Engineer: The target is a bacterial DNA-binding protein of the MmcQ/YjbR family. Its site is largely helical with some adjoining loops, and the binder is a nanobody.

Target sequence: MTTREEALAYCLTFPNVYQDAPFHDDNWQLARYKKNKKTFALVYERGGSIWVNVKVAPEWRDFWRQTYEAVIPGWHQNKEHWNTIILDGSVPENDIKRMIAESYDLIVGKAARKTVRKTKKIVQD

Starting nanobody: EVQLVESGGGVVQPGGSLRLSCAASGFAFSLLAMYWYRQAAGIERELIASIFSNGDSLYVDSVKGRFTISRDNSENTMYLQMNSLRAEDTGLYYCAKIEYDDDDDDADNDKKYYVWGQGTLVTVSS

Backbone model:
Amino acid sequence: MTTREEALAYCLTFPNVYQDAPFHDDNWQLARYKKNKKTFALVYERGGSIWVNVKVAPEWRDFWRQTYEAVIPGWHQNKEHWNTIILDGSVPENDIKRMIAESYDLIVGKAARKTVRKTKKIVQD
Amino acid sequence: EVQLVESGGGVVQPGGSLRLSCAASGFAFSLLAMYWYRQAAGIERELIASIFSNGDSLYVDSVKGRFTISRDNSENTMYLQMNSLRAEDTGLYYCAKIEYDDDDDDADNDKKYYVWGQGTLVTVSS
């Protein structure tokens, strides 16, 4: 996986997602979850390669950064919770897919928790 | 109420096998990544494996090839099959889900926290 099209195609296989370009810049393409409009992958070109920003659990954050030189602290993101994957061919496709899948699940988890809290507040009145 | 209950721990000899279970309730288990951690005495908890909602999995190097994580979404249960056990695998094993405090809508301001089970003890000794 090295192209923008490959990365976005995989992101769009997840349930209840959409592609958005909210920065008035066609370079930055976001994969977002419909139910909370949160982004789980940011796909853009930088330095001649496609870069993908993903949300990550802290323990896997450091694991990926230590495993691959092409995995760096999230560019223009909270570096505690985000990694950037440089799609230069050095990161295996299955590991890129794993990183995107975890990011999606973390974003879905926020929506599921927020919906439950909002429903309980309405019922408790 | 979110609850995670681990079971299946015990005493085994080196080279032996155990299967751990994590029974989950109070949340949409099938939609979320689930995590196995372990803790040896006097050491911080360490992540050892994850399974994602799509069924794909990830392992740290120390357990890769020996441990298999799986899930049964119809039973809201996650499993850890542990083979070729070693003395260094001794410890308390916890299942976990990760949650974010989302009092605002900005992902950069989220504060992460974990929900844990009580743990199940694995002892590997001759």
């Amino acid at each position: 996986m090295t192209t923008r099209e490959e990365a976005l195609a995989y992101c769009l296989t997840f349930p209840n997602v959409y592609q958005d370009a909210p920065f008035h810049d066609d370079n930055w393409q976001l994969a977002r979850y419909k139910k909370n409009k949160k982004t789980f992958a940011l796909v853009y070109e930088r330095g001649g390669s496609i870069w993908v920003n993903v949300k990550v659990a802290p323990e896997w954050r450091d694991f990926w950064r230590q495993t691959y030189e092409a995995v760096i602290p999230g560019w223009h993101q909270n570096k505690e919770h985000w990694n950037t994957i440089i799609l230069d061919g050095s990161v295996p496709e299955n590991d890129i897919k794993r990183m995107i899948a975890e990011s999606y699940d973390l974003i879905v988890g926020k929506a599921a928790r927020k919906t439950v809290r909002k429903t309980k507040k309405i019922v408790q009145d | 109420e979110v609850q995670l209950v681990e079971s299946g721990g015990g005493v085994v000899q080196p080279g032996g096998s155990l299967r751990l279970s994590c029974a989950a309730s109070g949340f949409a288990f099938s939609l979320l990544a689930m995590y196995w951690y372990r803790q040896a005495a006097g050491i911080e908890r360490e992540l050892i494996a994850s399974i994602f909602s799509n069924g794909d999995s990830l392992y740290v190097d120390s357990v890769k090839g020996r441990f298999t994580i799986s899930r049964d979404n119809s039973e809201n249960t996650m499993y850890l099959q542990m083979n070729s056990l070693r003395a260094e695998d001794t410890g308390l094993y916890y299942c976990a889900k990760i949650e974010y405090d989302d009092d605002d809508d900005d992902a950069d301001n989220d504060k992460k926290y974990y929900v844990w089970g009580q743990g199940t003890l694995v002892t590997v000794s001759s």

How should I read the comparisons?

Analyst: The structures, and every verdict on whether binding strengthens, weakens or holds, are computed rather than measured. Each variant is compared with the running best, initially the starting nanobody. Numbering is sequential along each chain, with no antibody scheme.

Engineer: What does Y35R do in CDR1?

Analyst: Tyr35 hydrogen-bonds to target Glu102. Arginine is predicted to destabilize the complex severely, leaving no reliable pose. A complementary charge apparently cannot replace tyrosine's shape and reach.

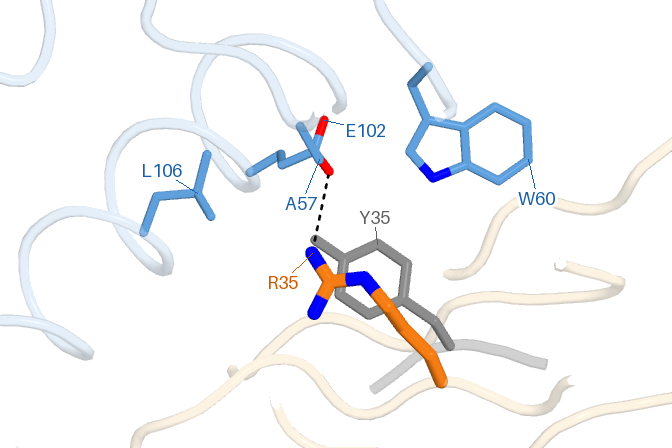
Y35R near target Trp60 and Glu102, with the old side chain gray, the new one orange and target residues blue. In every panel, a dashed line is a polar contact in that particular model; some don't hold up in repeat predictions, and the text doesn't count them.

Engineer: And N54W in CDR2?

Analyst: Asn54 only grazes target Tyr10 and Ala101. Predicted affinity falls sharply. The binding mode becomes uncertain, perhaps because there is too little room for an indole ring.

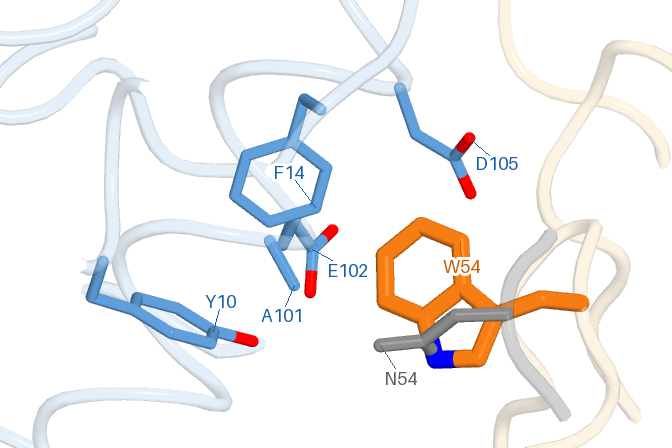
N54W beside target Tyr10, Phe14 and Ala101.

Engineer: In CDR3, Tyr114 hydrogen-bonds to target Glu59. What about Y114L?

Analyst: It is predicted to be neutral and is not kept. Leucine rests against Glu59 while other CDR3 contacts rearrange, suggesting that the hydrogen bond is dispensable.

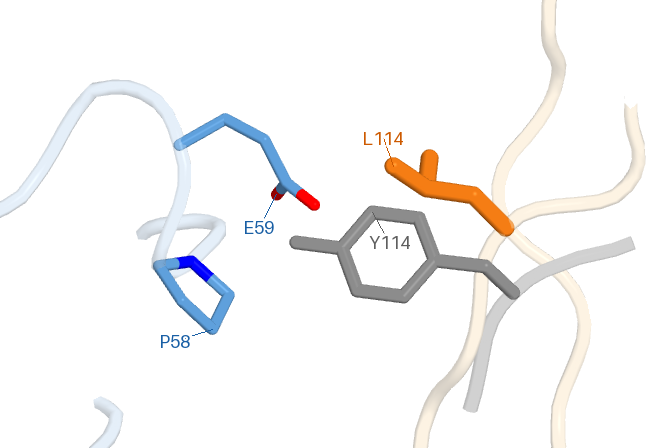
Y114L with target Pro58 and Glu59.

Engineer: How does L58F fare?

Analyst: Leu58 in CDR2 lies against target Trp60 and Trp64. Phenylalanine is predicted to be highly damaging. No dependable pose emerges, and the larger, rigid ring may crowd the tryptophans.

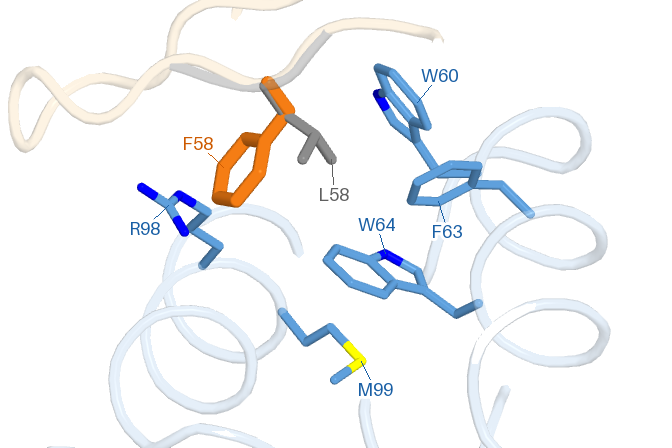
L58F laid onto the earlier pose, near target Trp60 and Trp64.

Engineer: What happens with A107D in CDR3?

Analyst: Ala107 brushes target Lys55, Trp82 and Lys110. The mutation is predicted to be tolerated but is not carried forward. Aspartate forms a salt bridge with target Lys38, possibly offset by the cost of shedding water.

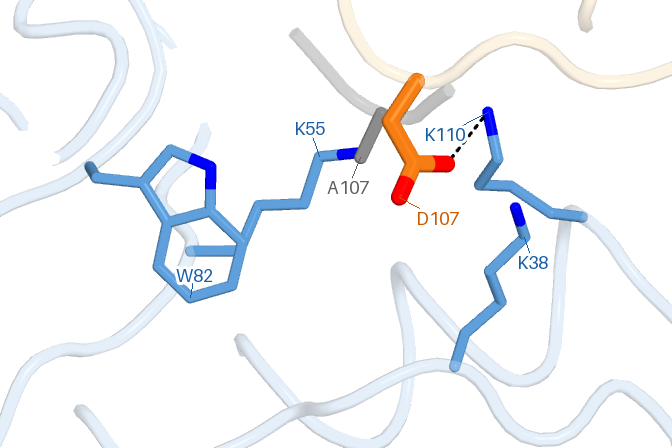
A107D among target Lys38, Lys55, Trp82 and Lys110.

Engineer: Y35Q again replaces the tyrosine bonded to target Glu102. What follows?

Analyst: This variant underperforms in silico. Glutamine finds no lasting contact, and binder Ala33 loses its backbone hydrogen bond to target Asp105. Both replacements suggest that the ring matters for positioning a hydrogen-bond donor.

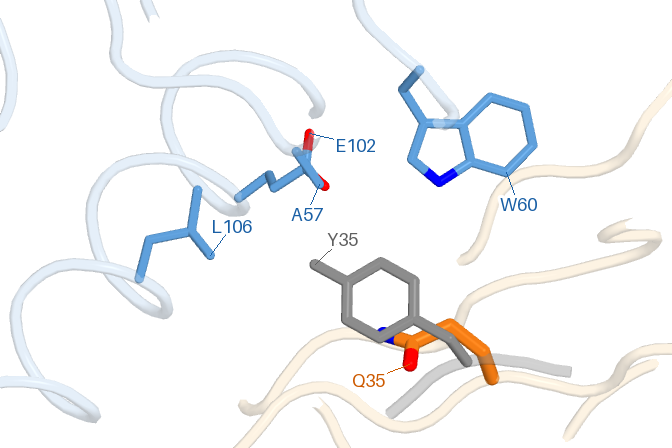
Y35Q near target Ala57 and Glu102.

Engineer: What about F52E/S57Q in CDR2?

Analyst: Phe52 sits against target Arg98, Ala101 and Glu102, and the Ser57 backbone hydrogen-bonds to that arginine. The pair is predicted to be strongly deleterious, with no trustworthy pose. Losing the ring and placing an acid near Glu102 could both hurt, though neither mutation is isolated.

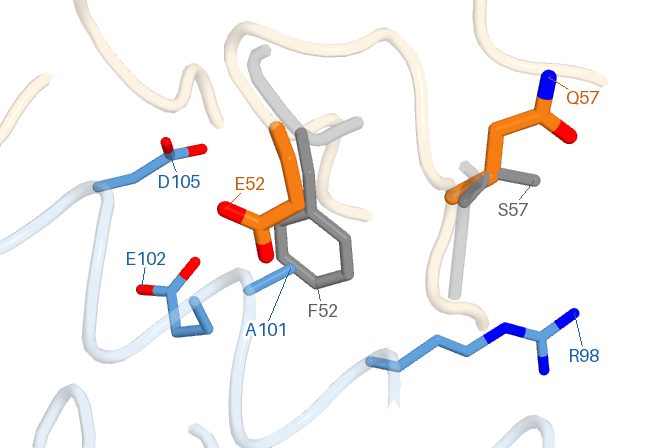
F52E/S57Q with target Arg98, Ala101 and Glu102.

Engineer: And F52K/K112V?

Analyst: This replaces the same ring along with CDR3 Lys112, which touches target Pro58. Predicted affinity falls steeply. The nanobody cannot be placed with confidence; lysine may be a poor substitute for a flat surface, but either mutation could be responsible.

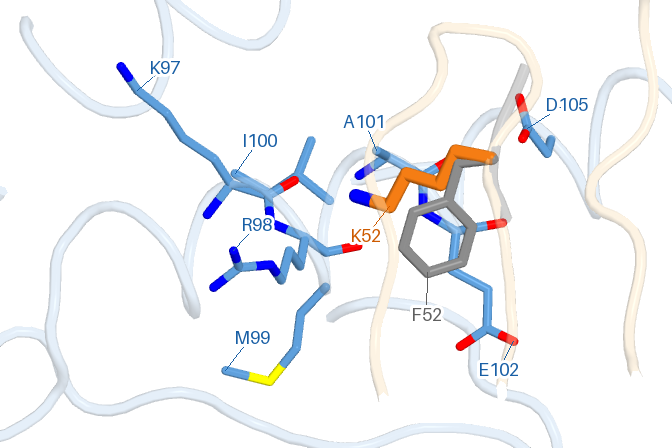
F52K laid onto the earlier pose, near target Arg98, Ala101 and Glu102.

Engineer: What does S53T do?

Analyst: Ser53 in CDR2 hydrogen-bonds to target Asp105 through both backbone and side chain. Threonine is predicted to destabilize the complex. The pose is uncertain despite the retained hydroxyl, so the added methyl may disturb a close fit.

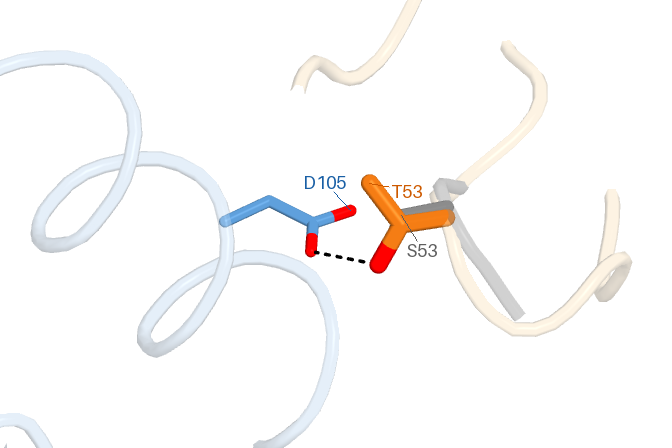
S53T beside target Asp105.

Engineer: And S53R, at that same contact with target Asp105?

Analyst: It underperforms badly in silico and has no convincing pose. Arginine could pair with an aspartate, but is probably too long to reproduce serine's compact arrangement.

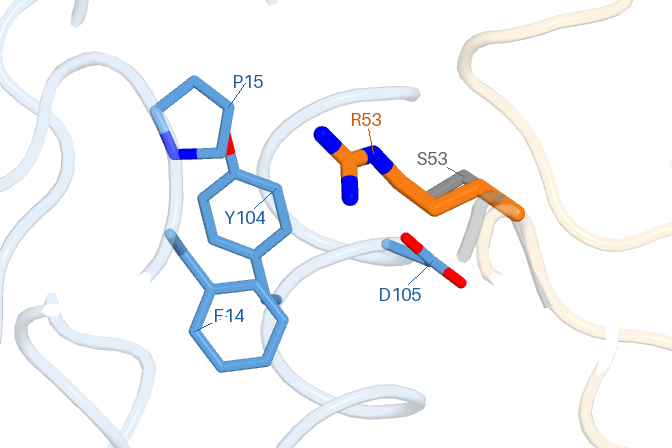
S53R near target Phe14, Tyr104 and Asp105.

Engineer: How about S53P?

Analyst: Replacing the doubly bonded serine with proline is predicted to be very damaging. No clear binding mode remains. Proline lacks both the backbone NH and the hydroxyl, so it presumably forfeits both bonds to target Asp105.

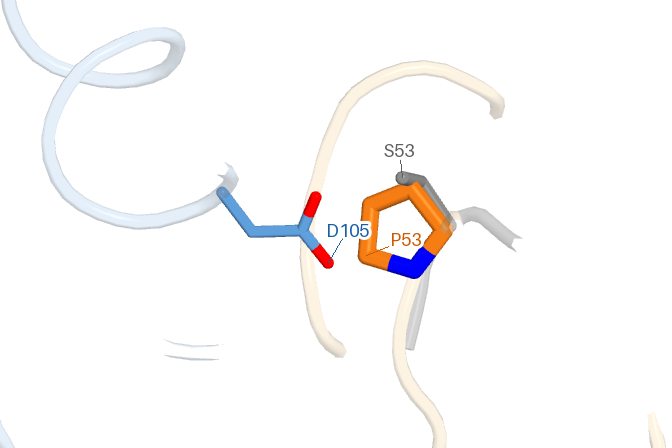
S53P laid onto the earlier pose, beside target Asp105.

Engineer: What comes of F52L/D108T?

Analyst: Phe52 covers the helix around target Ala101, while CDR3 Asp108 hydrogen-bonds with target Asn78. The pair is predicted to destabilize the complex greatly, and its pose is unreliable. All three variants lacking Phe52 suggest that its ring matters, although each carries another mutation.

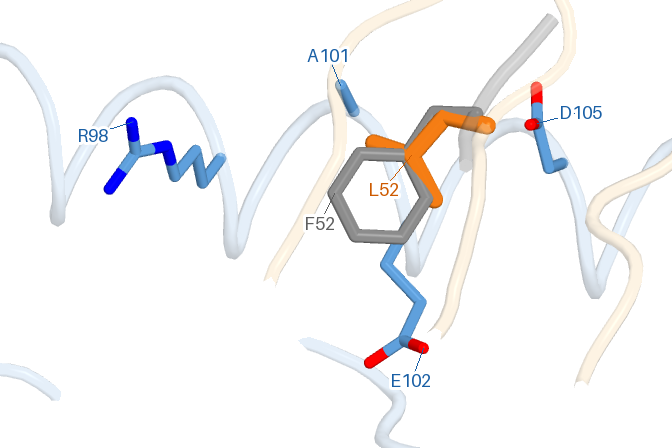
F52L with target Arg98, Ala101 and Glu102.

Engineer: And A33Y in CDR1?

Analyst: Ala33 nestles against target Asp105 and bonds to it through the backbone. Tyrosine is predicted to be severely deleterious. Its contacts cannot be assigned, but its bulk probably prevents that close approach.

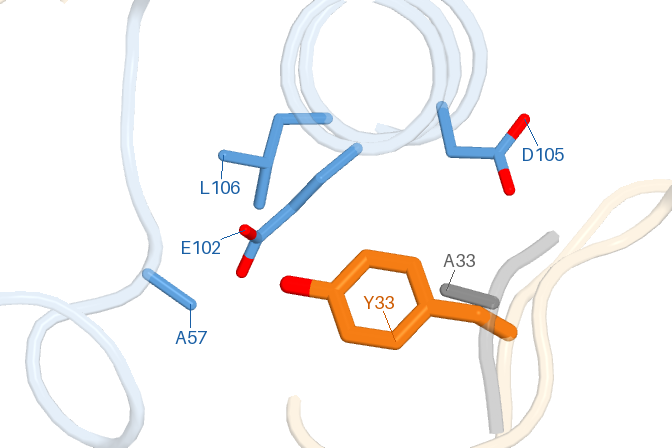
A33Y near target Glu102, Asp105 and Leu106.

Engineer: What does D56L do in CDR2?

Analyst: Asp56 forms a salt bridge with target Arg98. Predicted affinity rises sharply, and this variant becomes the running best. Leucine lies against target Lys97 and Arg98, and binder Leu58 also gains contact with that arginine. The hydrocarbon stems of these basic residues seem to suit a nonpolar partner.

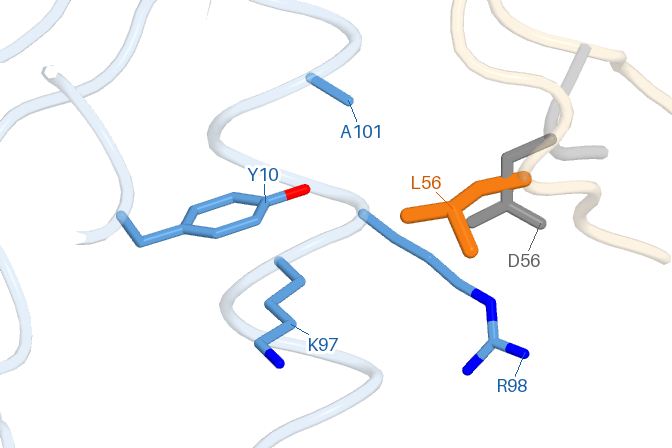
D56L beside target Lys97 and Arg98.

Engineer: On that background, what about S57T/E99R?

Analyst: The Ser57 backbone bonds to target Arg98, and CDR3 Glu99 forms a salt bridge with target Arg113. The pair is predicted to be beneficial and joins the running best. Threonine keeps the backbone bond, while the new arginine has no consistent partner. The pose shifts, bringing binder Asn54, Tyr100 and Tyr113 against target Phe14, Arg113 and Pro58, respectively. That repacking may explain the gain, but neither mutation can be credited alone.

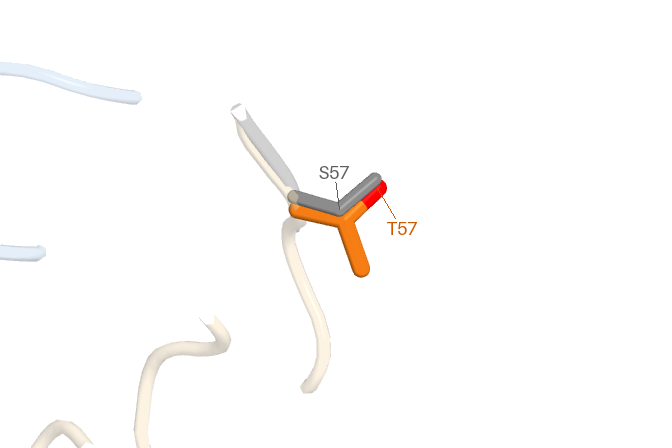
S57T, with no target residue close enough to be drawn.

Engineer: How does K112L fare?

Analyst: In the running best, Lys112 has no persistent target contact. Leucine outperforms it in silico and is kept. It meets target Pro58, and the pose moves again: binder Tyr100 gains a hydrogen bond to the target Val56 backbone, though some packing elsewhere is lost. A nonpolar contact with the proline ring may help seat CDR3.

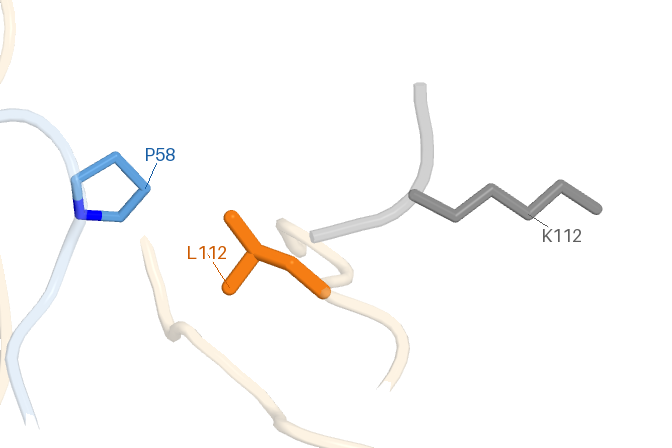
K112L beside target Pro58, with the old binder laid onto the new pose.

Engineer: And L58A?

Analyst: Leu58 now touches target Trp60, Trp64 and Arg98. Alanine is predicted to be neutral, so leucine stays. Only the Trp60 contact survives. Taken with L58F on the earlier background, this suggests that the position accepts trimming more readily than enlargement.

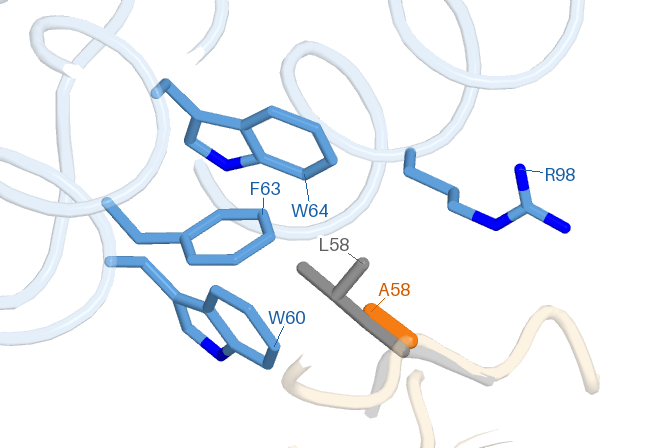
L58A near target Trp60, Trp64 and Arg98.

Engineer: What about Y100H/D105Q in CDR3?

Analyst: Tyr100 contacts target Lys55, His81, Leu106 and Lys110, and hydrogen-bonds with target Val56 and Arg113. The binder's own Asp105 has no stable target contact. Predicted affinity falls, and the pair is dropped. In a shifted pose, histidine bonds to Lys55 but loses Val56, His81 and Arg113, while glutamine stays unengaged. The shorter ring is a plausible cause, though the mutations are not separated.

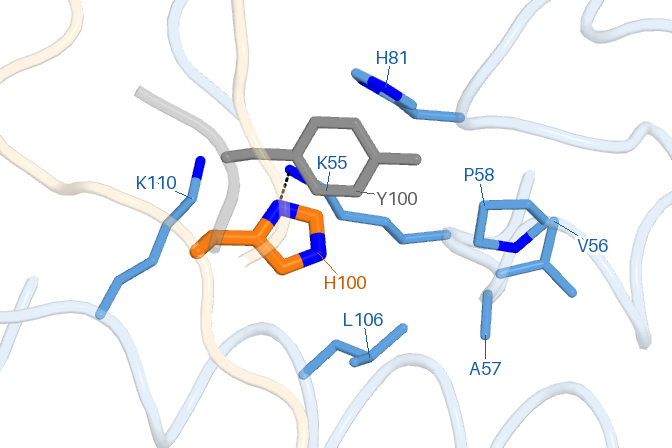
Y100H among target Lys55, Val56, His81, Leu106 and Lys110.

Engineer: Which design is best overall?

Analyst: The one carrying D56L/S57T/E99R/K112L, which far outperforms the starting nanobody in silico.

Its sequence is: EVQLVESGGGVVQPGGSLRLSCAASGFAFSLLAMYWYRQAAGIERELIASIFSNGLTLYVDSVKGRFTISRDNSENTMYLQMNSLRAEDTGLYYCAKIRYDDDDDDADNDKLYYVWGQGTLVTVSS

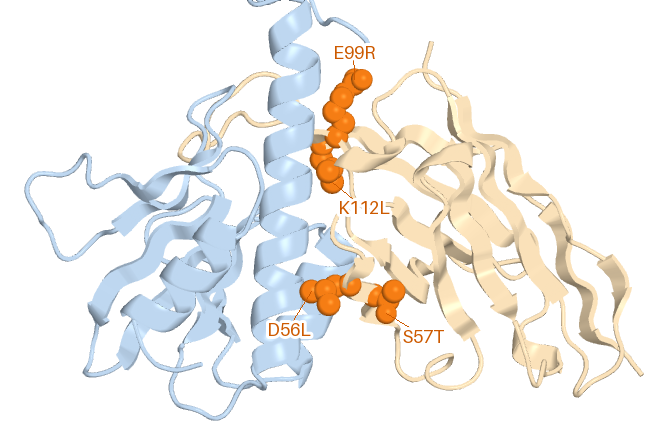
The whole final complex, with the target pale blue, the binder pale orange and side chains that differ from the start as orange spheres.

Engineer: So what does this target want from a binder?

Analyst: The predictions favor a closely fitted core on the helix running through target Arg98, Glu102 and Asp105. On the binder, that means small Ala33 and Ser53 to hydrogen-bond the aspartate, Tyr35 to reach the glutamate, and probably an aromatic ring at position 52. Framework Tyr37, Leu47 and Val60 cover target Glu59 and Trp60, though no variant probes them.

Around that core, they favor nonpolar side chains at binder position 56, against target Lys97 and Arg98, and at binder position 112, against target Pro58. Binder Thr57 and Arg99 are supported only as a pair, and Tyr100 appears worth keeping. They disfavor extra bulk at binder positions 33, 53, 54 and 58, and proline at 53. Charge matching alone is a poor guide here: an added salt bridge leaves predicted affinity about unchanged, while the largest predicted gain comes from trading one for nonpolar packing.